# Editing a nanobody against an Amycolatopsis helix-turn-helix protein

The target, a helix-turn-helix domain-containing protein from Amycolatopsis: MSYTEFCDAGSSVFLTIRQTAWLLGVSESRVSWAIRVGLLRAVRRRSRVAIPVADVQRVLAGGDVR

The starting binder, a 113-residue nanobody: EVQLVESGGGVVQPGGSLRLSCVASRITIINHTMAWYRQTPGNQRDWLATITSNGFALYADSVKGRFTVSRDNAKNTVYLQMNSLRPEDTALYYCRDLNNLYWGQGTLVTVSS

The predicted pose of the binder on its target:
Amino acid sequence: MSYTEFCDAGSSVFLTIRQTAWLLGVSESRVSWAIRVGLLRAVRRRSRVAIPVADVQRVLAGGDVR
Amino acid sequence: EVQLVESGGGVVQPGGSLRLSCVASRITIINHTMAWYRQTPGNQRDWLATITSNGFALYADSVKGRFTVSRDNAKNTVYLQMNSLRPEDTALYYCRDLNNLYWGQGTLVTVSS
Repeated sequence: MSYTEFCDAGSSVFLTIRQTAWLLGVSESRVSWAIRVGLLRAVRRRSRVAIPVADVQRVLAGGDVR
Repeated sequence: EVQLVESGGGVVQPGGSLRLSCVASRITIINHTMAWYRQTPGNQRDWLATITSNGFALYADSVKGRFTVSRDNAKNTVYLQMNSLRPEDTALYYCRDLNNLYWGQGTLVTVSS
């Protein structure tokens, strides 16, 4: 596996910061900002930040993460 | 100027299939995240599907299992394969480049009951 993990978006309930940034077309720092201001929820799973797919879908539906 | 041009819309019976295309000009989309939206009169645009530069896809629940987004970087094109179409899928369909926020002009899909 390359150092970029591939995600089956149809099966996944949670996304990494990197996956979220790629799906939204923004930087990882913009995703971290969105978590800090409460636009995205984040949970800690074993030492990793996990973002619910539903939150990413909601942001995509609103069309606005700049 | 950057343009995204959708095509492949038309009239189809319920249960039918269509494949939409979105061709980009004046930019290369190989490193961009691309998305499909649709809009009915009087409503906001609804997000349908997103595909990352490396081919990962995410779908709205309303279309998961019926629609498939794909890309052909050599043709600078994104596709939306729509199967099992329903009358509620009737809409104007737009392609969007999420990295620069450009929209296409839209292509009309009509699913007649």

The site is largely helical and hydrophobic. Target Trp22 and Leu23 meet the binder's CDR1 and CDR2 loops, target Gln57, Leu60 and Ala61 lie against its framework, and target Leu24 and Arg66 meet CDR3. Residues are numbered sequentially, not by an antibody scheme.

All structures and effects described here are computational predictions, not measurements. Each design is made from, and compared with, the best one so far, called the template.

## Thr50 to Ser

Binder Thr50, in CDR2, rests against target Leu23. From what the model says, changing it to Ser likely diminishes binding. No reliable complex emerges, but Ser lacks the methyl group of Thr, which may be what covers the target's leucine. The template keeps Thr50.

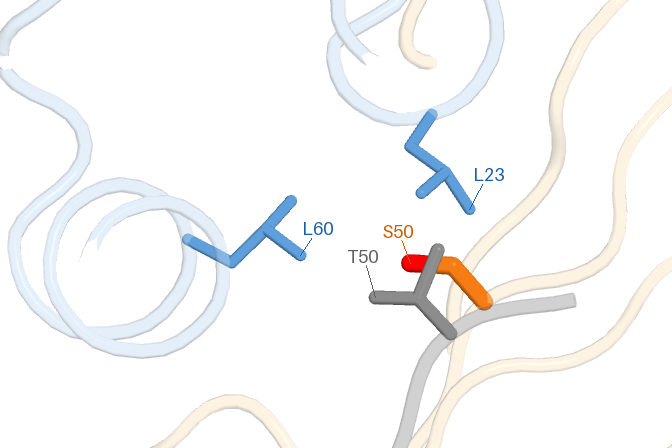
Thr50 to Ser beside target Leu23 and Leu60, with the old side chain gray, the new one orange and target residues blue. Each close-up shows one of several predicted models, with close polar atoms joined by dashes; a bond that most other predictions lack is treated as absent in the text.

## Leu101 to Gly

Binder Leu101, in CDR3, lies against target Arg66. With Gly installed, the nanobody is predicted to be a roughly equivalent binder. Gly101 only grazes that arginine, while binder Arg96 gains a salt bridge to target Asp64. The leucine may contribute little, or the new bridge may offset its loss. The edit is not kept.

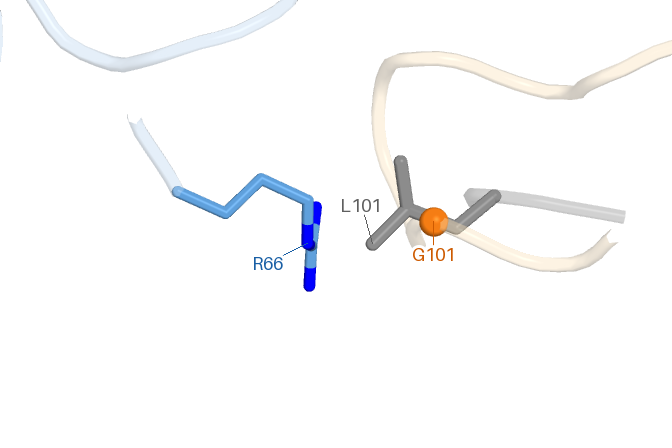
Leu101 to Gly beside target Arg66.

## Ser53 to Pro

Binder Ser53, in CDR2, has no lasting contact with the target. Under the Pro variant, the interaction is predicted to be favoured. Pro53 sits against target Trp22, where its ring probably offers a nonpolar surface to the indole and may also stiffen the loop. This design becomes the template.

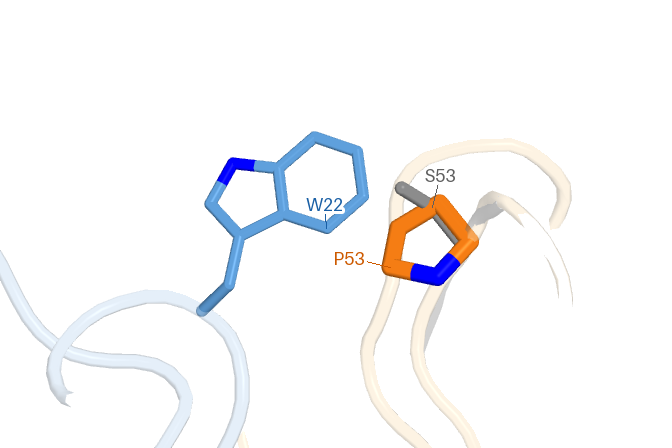
Ser53 to Pro beside target Trp22, with the old binder laid onto the new pose.

## Phe56 to Ile

Binder Phe56, in CDR2, touches target Leu23 in this template. After the edit to Ile, modelled binding remains comparable. Ile56 meets target Tyr3 instead, apparently exchanging one hydrophobic contact for another of similar worth. The template keeps Phe56.

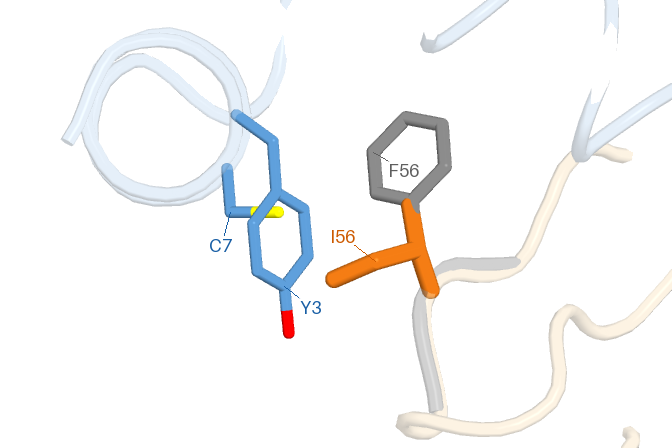
Phe56 to Ile near target Tyr3 and Cys7, with the old binder laid onto the new pose.

## Thr33 to Met and Leu101 to Thr

Binder Thr33, in CDR1, hydrogen-bonds to the backbone of target Trp22 and touches target Leu23, while binder Leu101 meets target Arg66. The predicted outcome for the pair of edits, relative to the template, is a large loss. The binder has no dependable placement. Met cannot replace the threonine hydroxyl, a plausible cause, although this design does not separate the edits. Both are dropped.

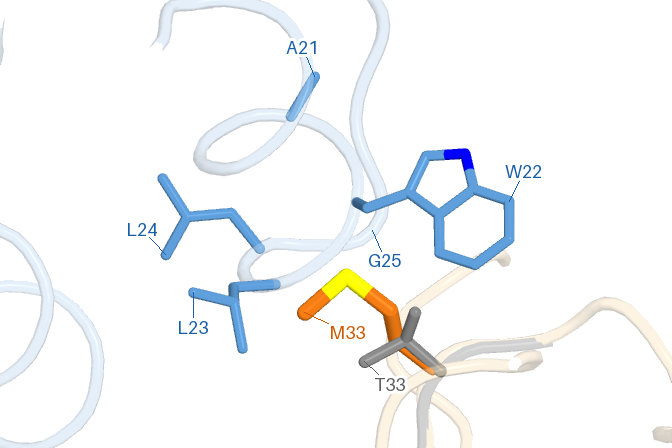
Thr33 to Met, overlaid on the template's pose, with target residues Ala21 through Gly25.

## Leu58 to Glu and Asn99 to Tyr

Binder Leu58, in CDR2, nestles among target Leu23, Val53 and Gln57, and the backbone of binder Asn99, in CDR3, hydrogen-bonds to target Arg66. Glu and Tyr at these positions are expected to lower affinity sharply. The model settles on no bound arrangement. Burying a charge beside nonpolar side chains is probably costly, though the tyrosine may contribute. Neither edit is kept.

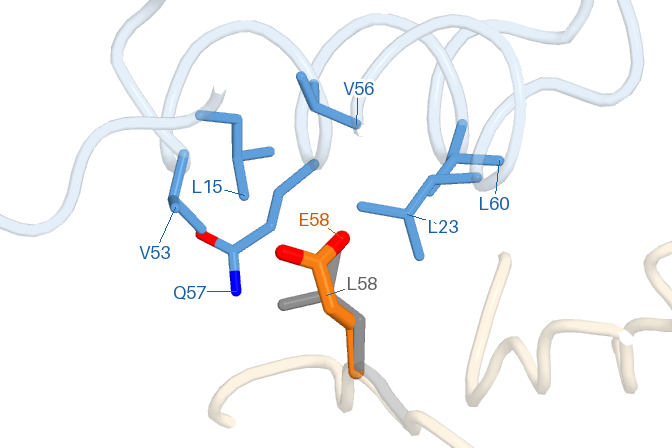
Leu58 to Glu, overlaid on the template's pose, near target Leu23, Val53 and Gln57.

## Thr33 to Trp

Binder Thr33, which engages target Trp22 and Leu23, now changes alone. According to the model, Trp here likely diminishes binding greatly. No trustworthy contacts can be read, but the edit removes the hydroxyl and probably forces a large ring into space suited to a small residue. Thr33 stays.

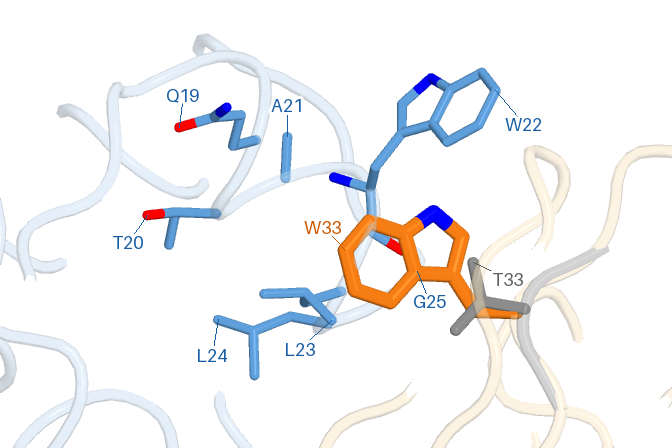
Thr33 to Trp, overlaid on the template's pose, with target residues Gln19 through Gly25.

## Leu98 to Tyr and Asn100 to Ser

In CDR3, binder Leu98 touches target Leu24 and bonds through its backbone to target Arg66, which binder Asn100 only brushes. With Tyr and Ser installed, the nanobody is predicted to be a far inferior binder. Its position on the target becomes uncertain. Tyr may be too bulky for the leucine's place, or Ser may alter the loop. The template is unchanged.

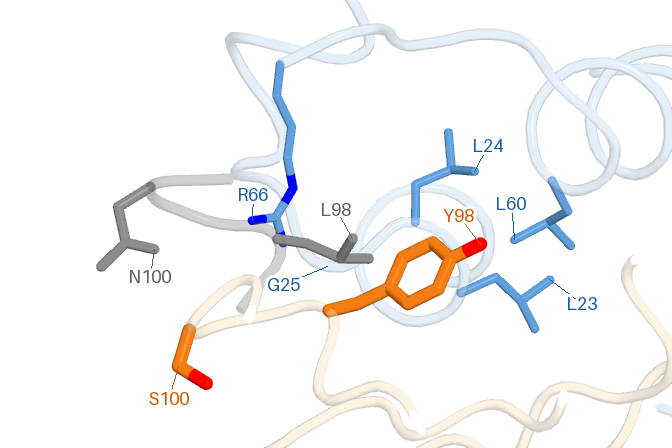
Leu98 to Tyr and Asn100 to Ser near target Leu23, Leu24 and Arg66.

## Arg96 to Gln

Binder Arg96, at the base of CDR3, makes no persistent target contact in the template. Under the Gln variant, the interaction is predicted to be strongly disfavoured. No convincing complex forms, and the template's contacts do not explain why. Arg96 might support the loop's shape or supply useful charge, and it is retained.

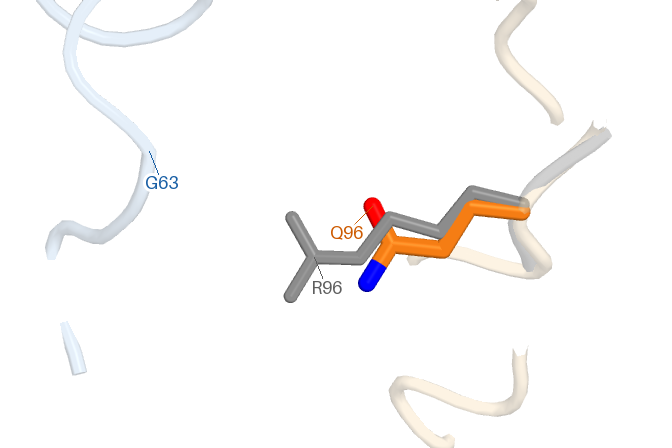
Arg96 to Gln, overlaid on the template's pose, near target Gly63.

## Asn54 to Pro and Ala57 to Thr

In CDR2, binder Asn54 leans on target Trp22, while binder Ala57 has no regular target partner. After the edits to Pro and Thr, computed binding improves. Pro54 keeps the tryptophan contact, Thr57 gains no steady partner, and binder Leu98 loses touch with target Leu24. A second proline may help preshape the loop, but neither edit can be credited alone. Both enter the template.

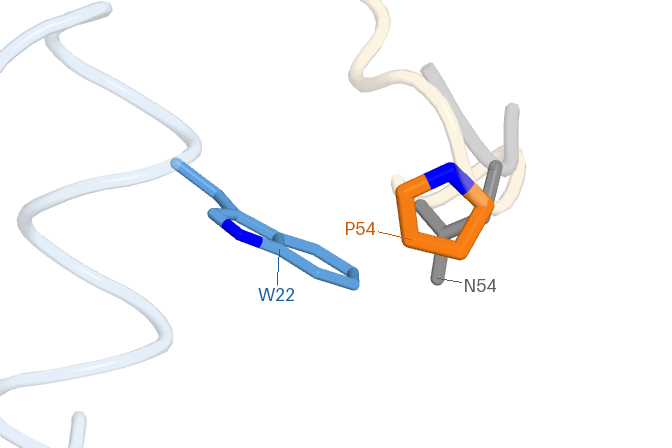
Asn54 to Pro beside target Trp22.

## Pro54 to Phe

Binder Pro54 lies against target Trp22. The predicted outcome for Phe in its place is a loss. Phe54 still reaches the tryptophan, and binder Leu98 regains target Leu24, so contacts alone do not account for the decline. Proline's backbone constraint may matter more than extra hydrophobic surface. Pro54 stays.

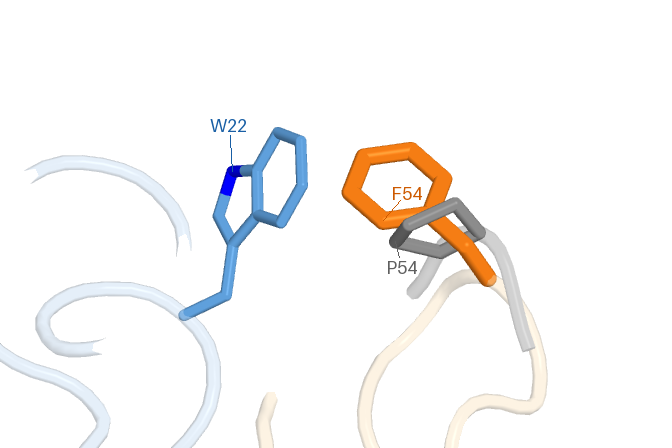
Pro54 to Phe beside target Trp22.

## Thr52 to Val and Leu58 to Val

In CDR2, binder Thr52 touches target Trp22 and Leu23, and binder Leu58 spans target Leu23, Val53 and Gln57. Val at both positions is expected to lower affinity greatly. No binding mode is well defined. The shorter Val58 may fail to fill the leucine's space, although losing the hydroxyl at 52 could also matter. Both edits are discarded.

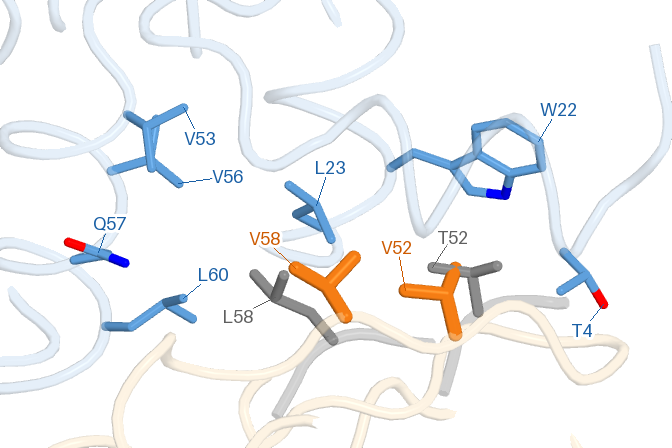
Thr52 to Val and Leu58 to Val near target Trp22, Leu23, Val53 and Gln57.

## Thr33 to Leu

Binder Thr33 still bonds to the backbone of target Trp22 and touches target Leu23. The model suggests that Leu here likely weakens binding severely. The complex is again unreliable. Like Met and Trp, Leu is larger than Thr and has no hydroxyl, so crowding, the lost bond or both may be responsible. The template stands.

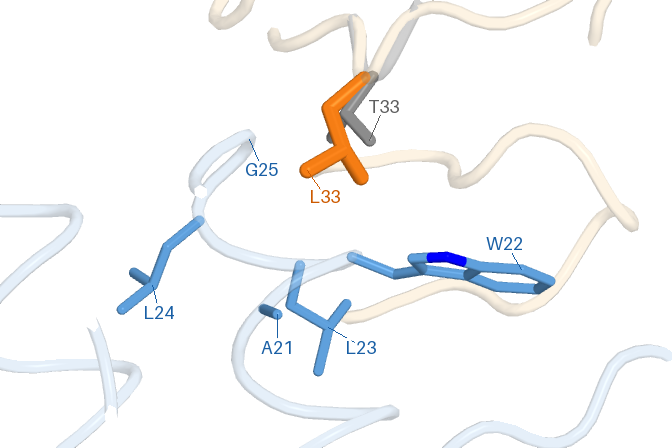
Thr33 to Leu, overlaid on the template's pose, with target residues Ala21 through Gly25.

## Leu58 to Tyr

Binder Leu58, seated among target Leu23, Val53 and Gln57, now changes alone. With Tyr installed, the design is predicted to be a much poorer binder. It cannot be placed with confidence. The long, flat ring and its polar tip probably fit badly in a hollow that accommodates leucine. Leu58 stays.

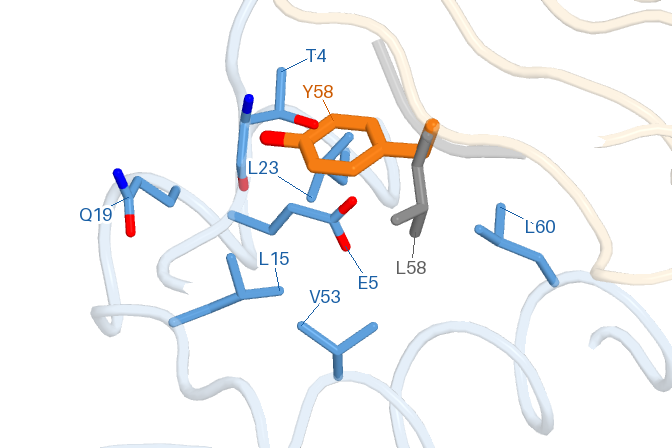
Leu58 to Tyr, overlaid on the template's pose, near target Leu15, Gln19, Leu23 and Val53.

## Pro54 to Tyr and Leu58 to Trp

Binder Pro54 meets target Trp22, and binder Leu58 contacts target Leu23, Val53 and Gln57. Under this doubly aromatic variant, the interaction is predicted to be heavily disfavoured. No credible bound structure results. Aromatic residues have fared poorly at each position separately, so both edits may contribute. Neither is carried forward.

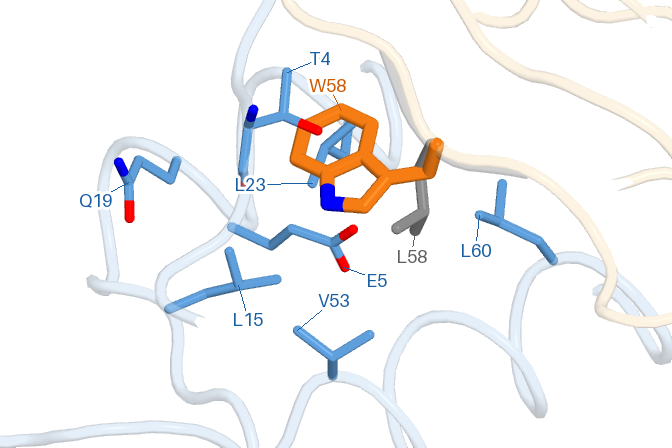
Leu58 to Trp, overlaid on the template's pose, near target Leu15, Gln19, Leu23 and Val53.

## Thr52 to Ala and Phe56 to Ile

Binder Thr52 touches target Trp22 and Leu23, and binder Phe56 now lies against target Tyr3 and Trp22. After the edits to Ala and Ile, predicted binding improves. Ala52 keeps only the tryptophan contact, while Ile56 meets target Ala9, Gln19 and Leu23. Binder Thr57 gains backbone-to-backbone hydrogen bonds with target Cys7 and Ala9, and binder Leu58 also reaches that alanine.

The smaller side chains may let this stretch of the target settle alongside CDR2. Ile56 alone makes little difference in an earlier template, so the gain could reflect Ala52, the pairing or the changed loop around them. Both edits are kept.

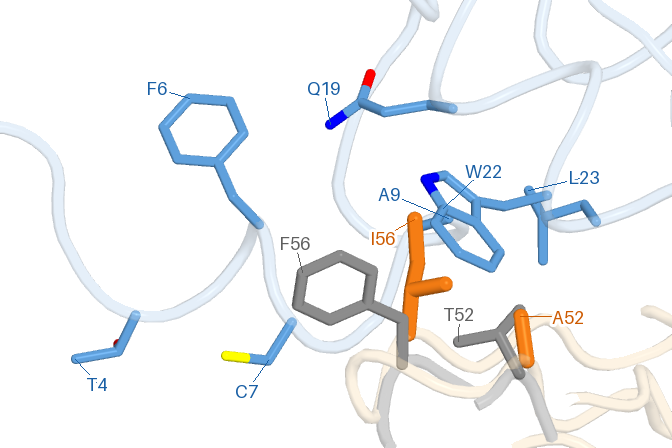
Thr52 to Ala and Phe56 to Ile near target Cys7, Ala9, Gln19, Trp22 and Leu23.

## What the target asks of a binder

The best design overall: EVQLVESGGGVVQPGGSLRLSCVASRITIINHTMAWYRQTPGNQRDWLATIAPPGITLYADSVKGRFTVSRDNAKNTVYLQMNSLRPEDTALYYCRDLNNLYWGQGTLVTVSS

It carries Thr52 to Ala, Ser53 to Pro, Asn54 to Pro, Phe56 to Ile and Ala57 to Thr, all in CDR2. Its predicted binding is far better than that of the starting binder, with moderate confidence in the modelled interface.

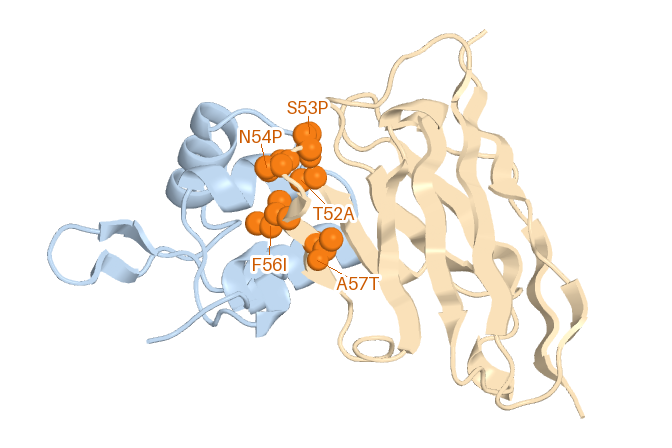
The final complex, with the target pale blue, the binder pale orange and side chains that differ from the start as orange spheres.

The predictions favour a compact, largely nonpolar surface around target Trp22 and Leu23. On the binder, this means Thr33 for its hydrogen bond, Thr50 and Leu58 against the target's leucine, and prolines at 53 and 54 near the tryptophan. They also favour Ala52 together with Ile56, a combination in which the backbone at binder position 57 pairs with the target's.

Around this core, binder Tyr37, Trp47 and Tyr59 engage the target helix bearing Gln57 and Leu60, although no edit tests them. CDR3 meets target Leu24 and Arg66. There the predictions support keeping binder Arg96 and, less certainly, Leu98, while position 101 tolerates Gly. They disfavour bulky residues at 33, Ser at 50 and aromatic rings at 54 or 58. Charge or a shorter side chain at 58 also looks risky, though that evidence comes only from paired edits.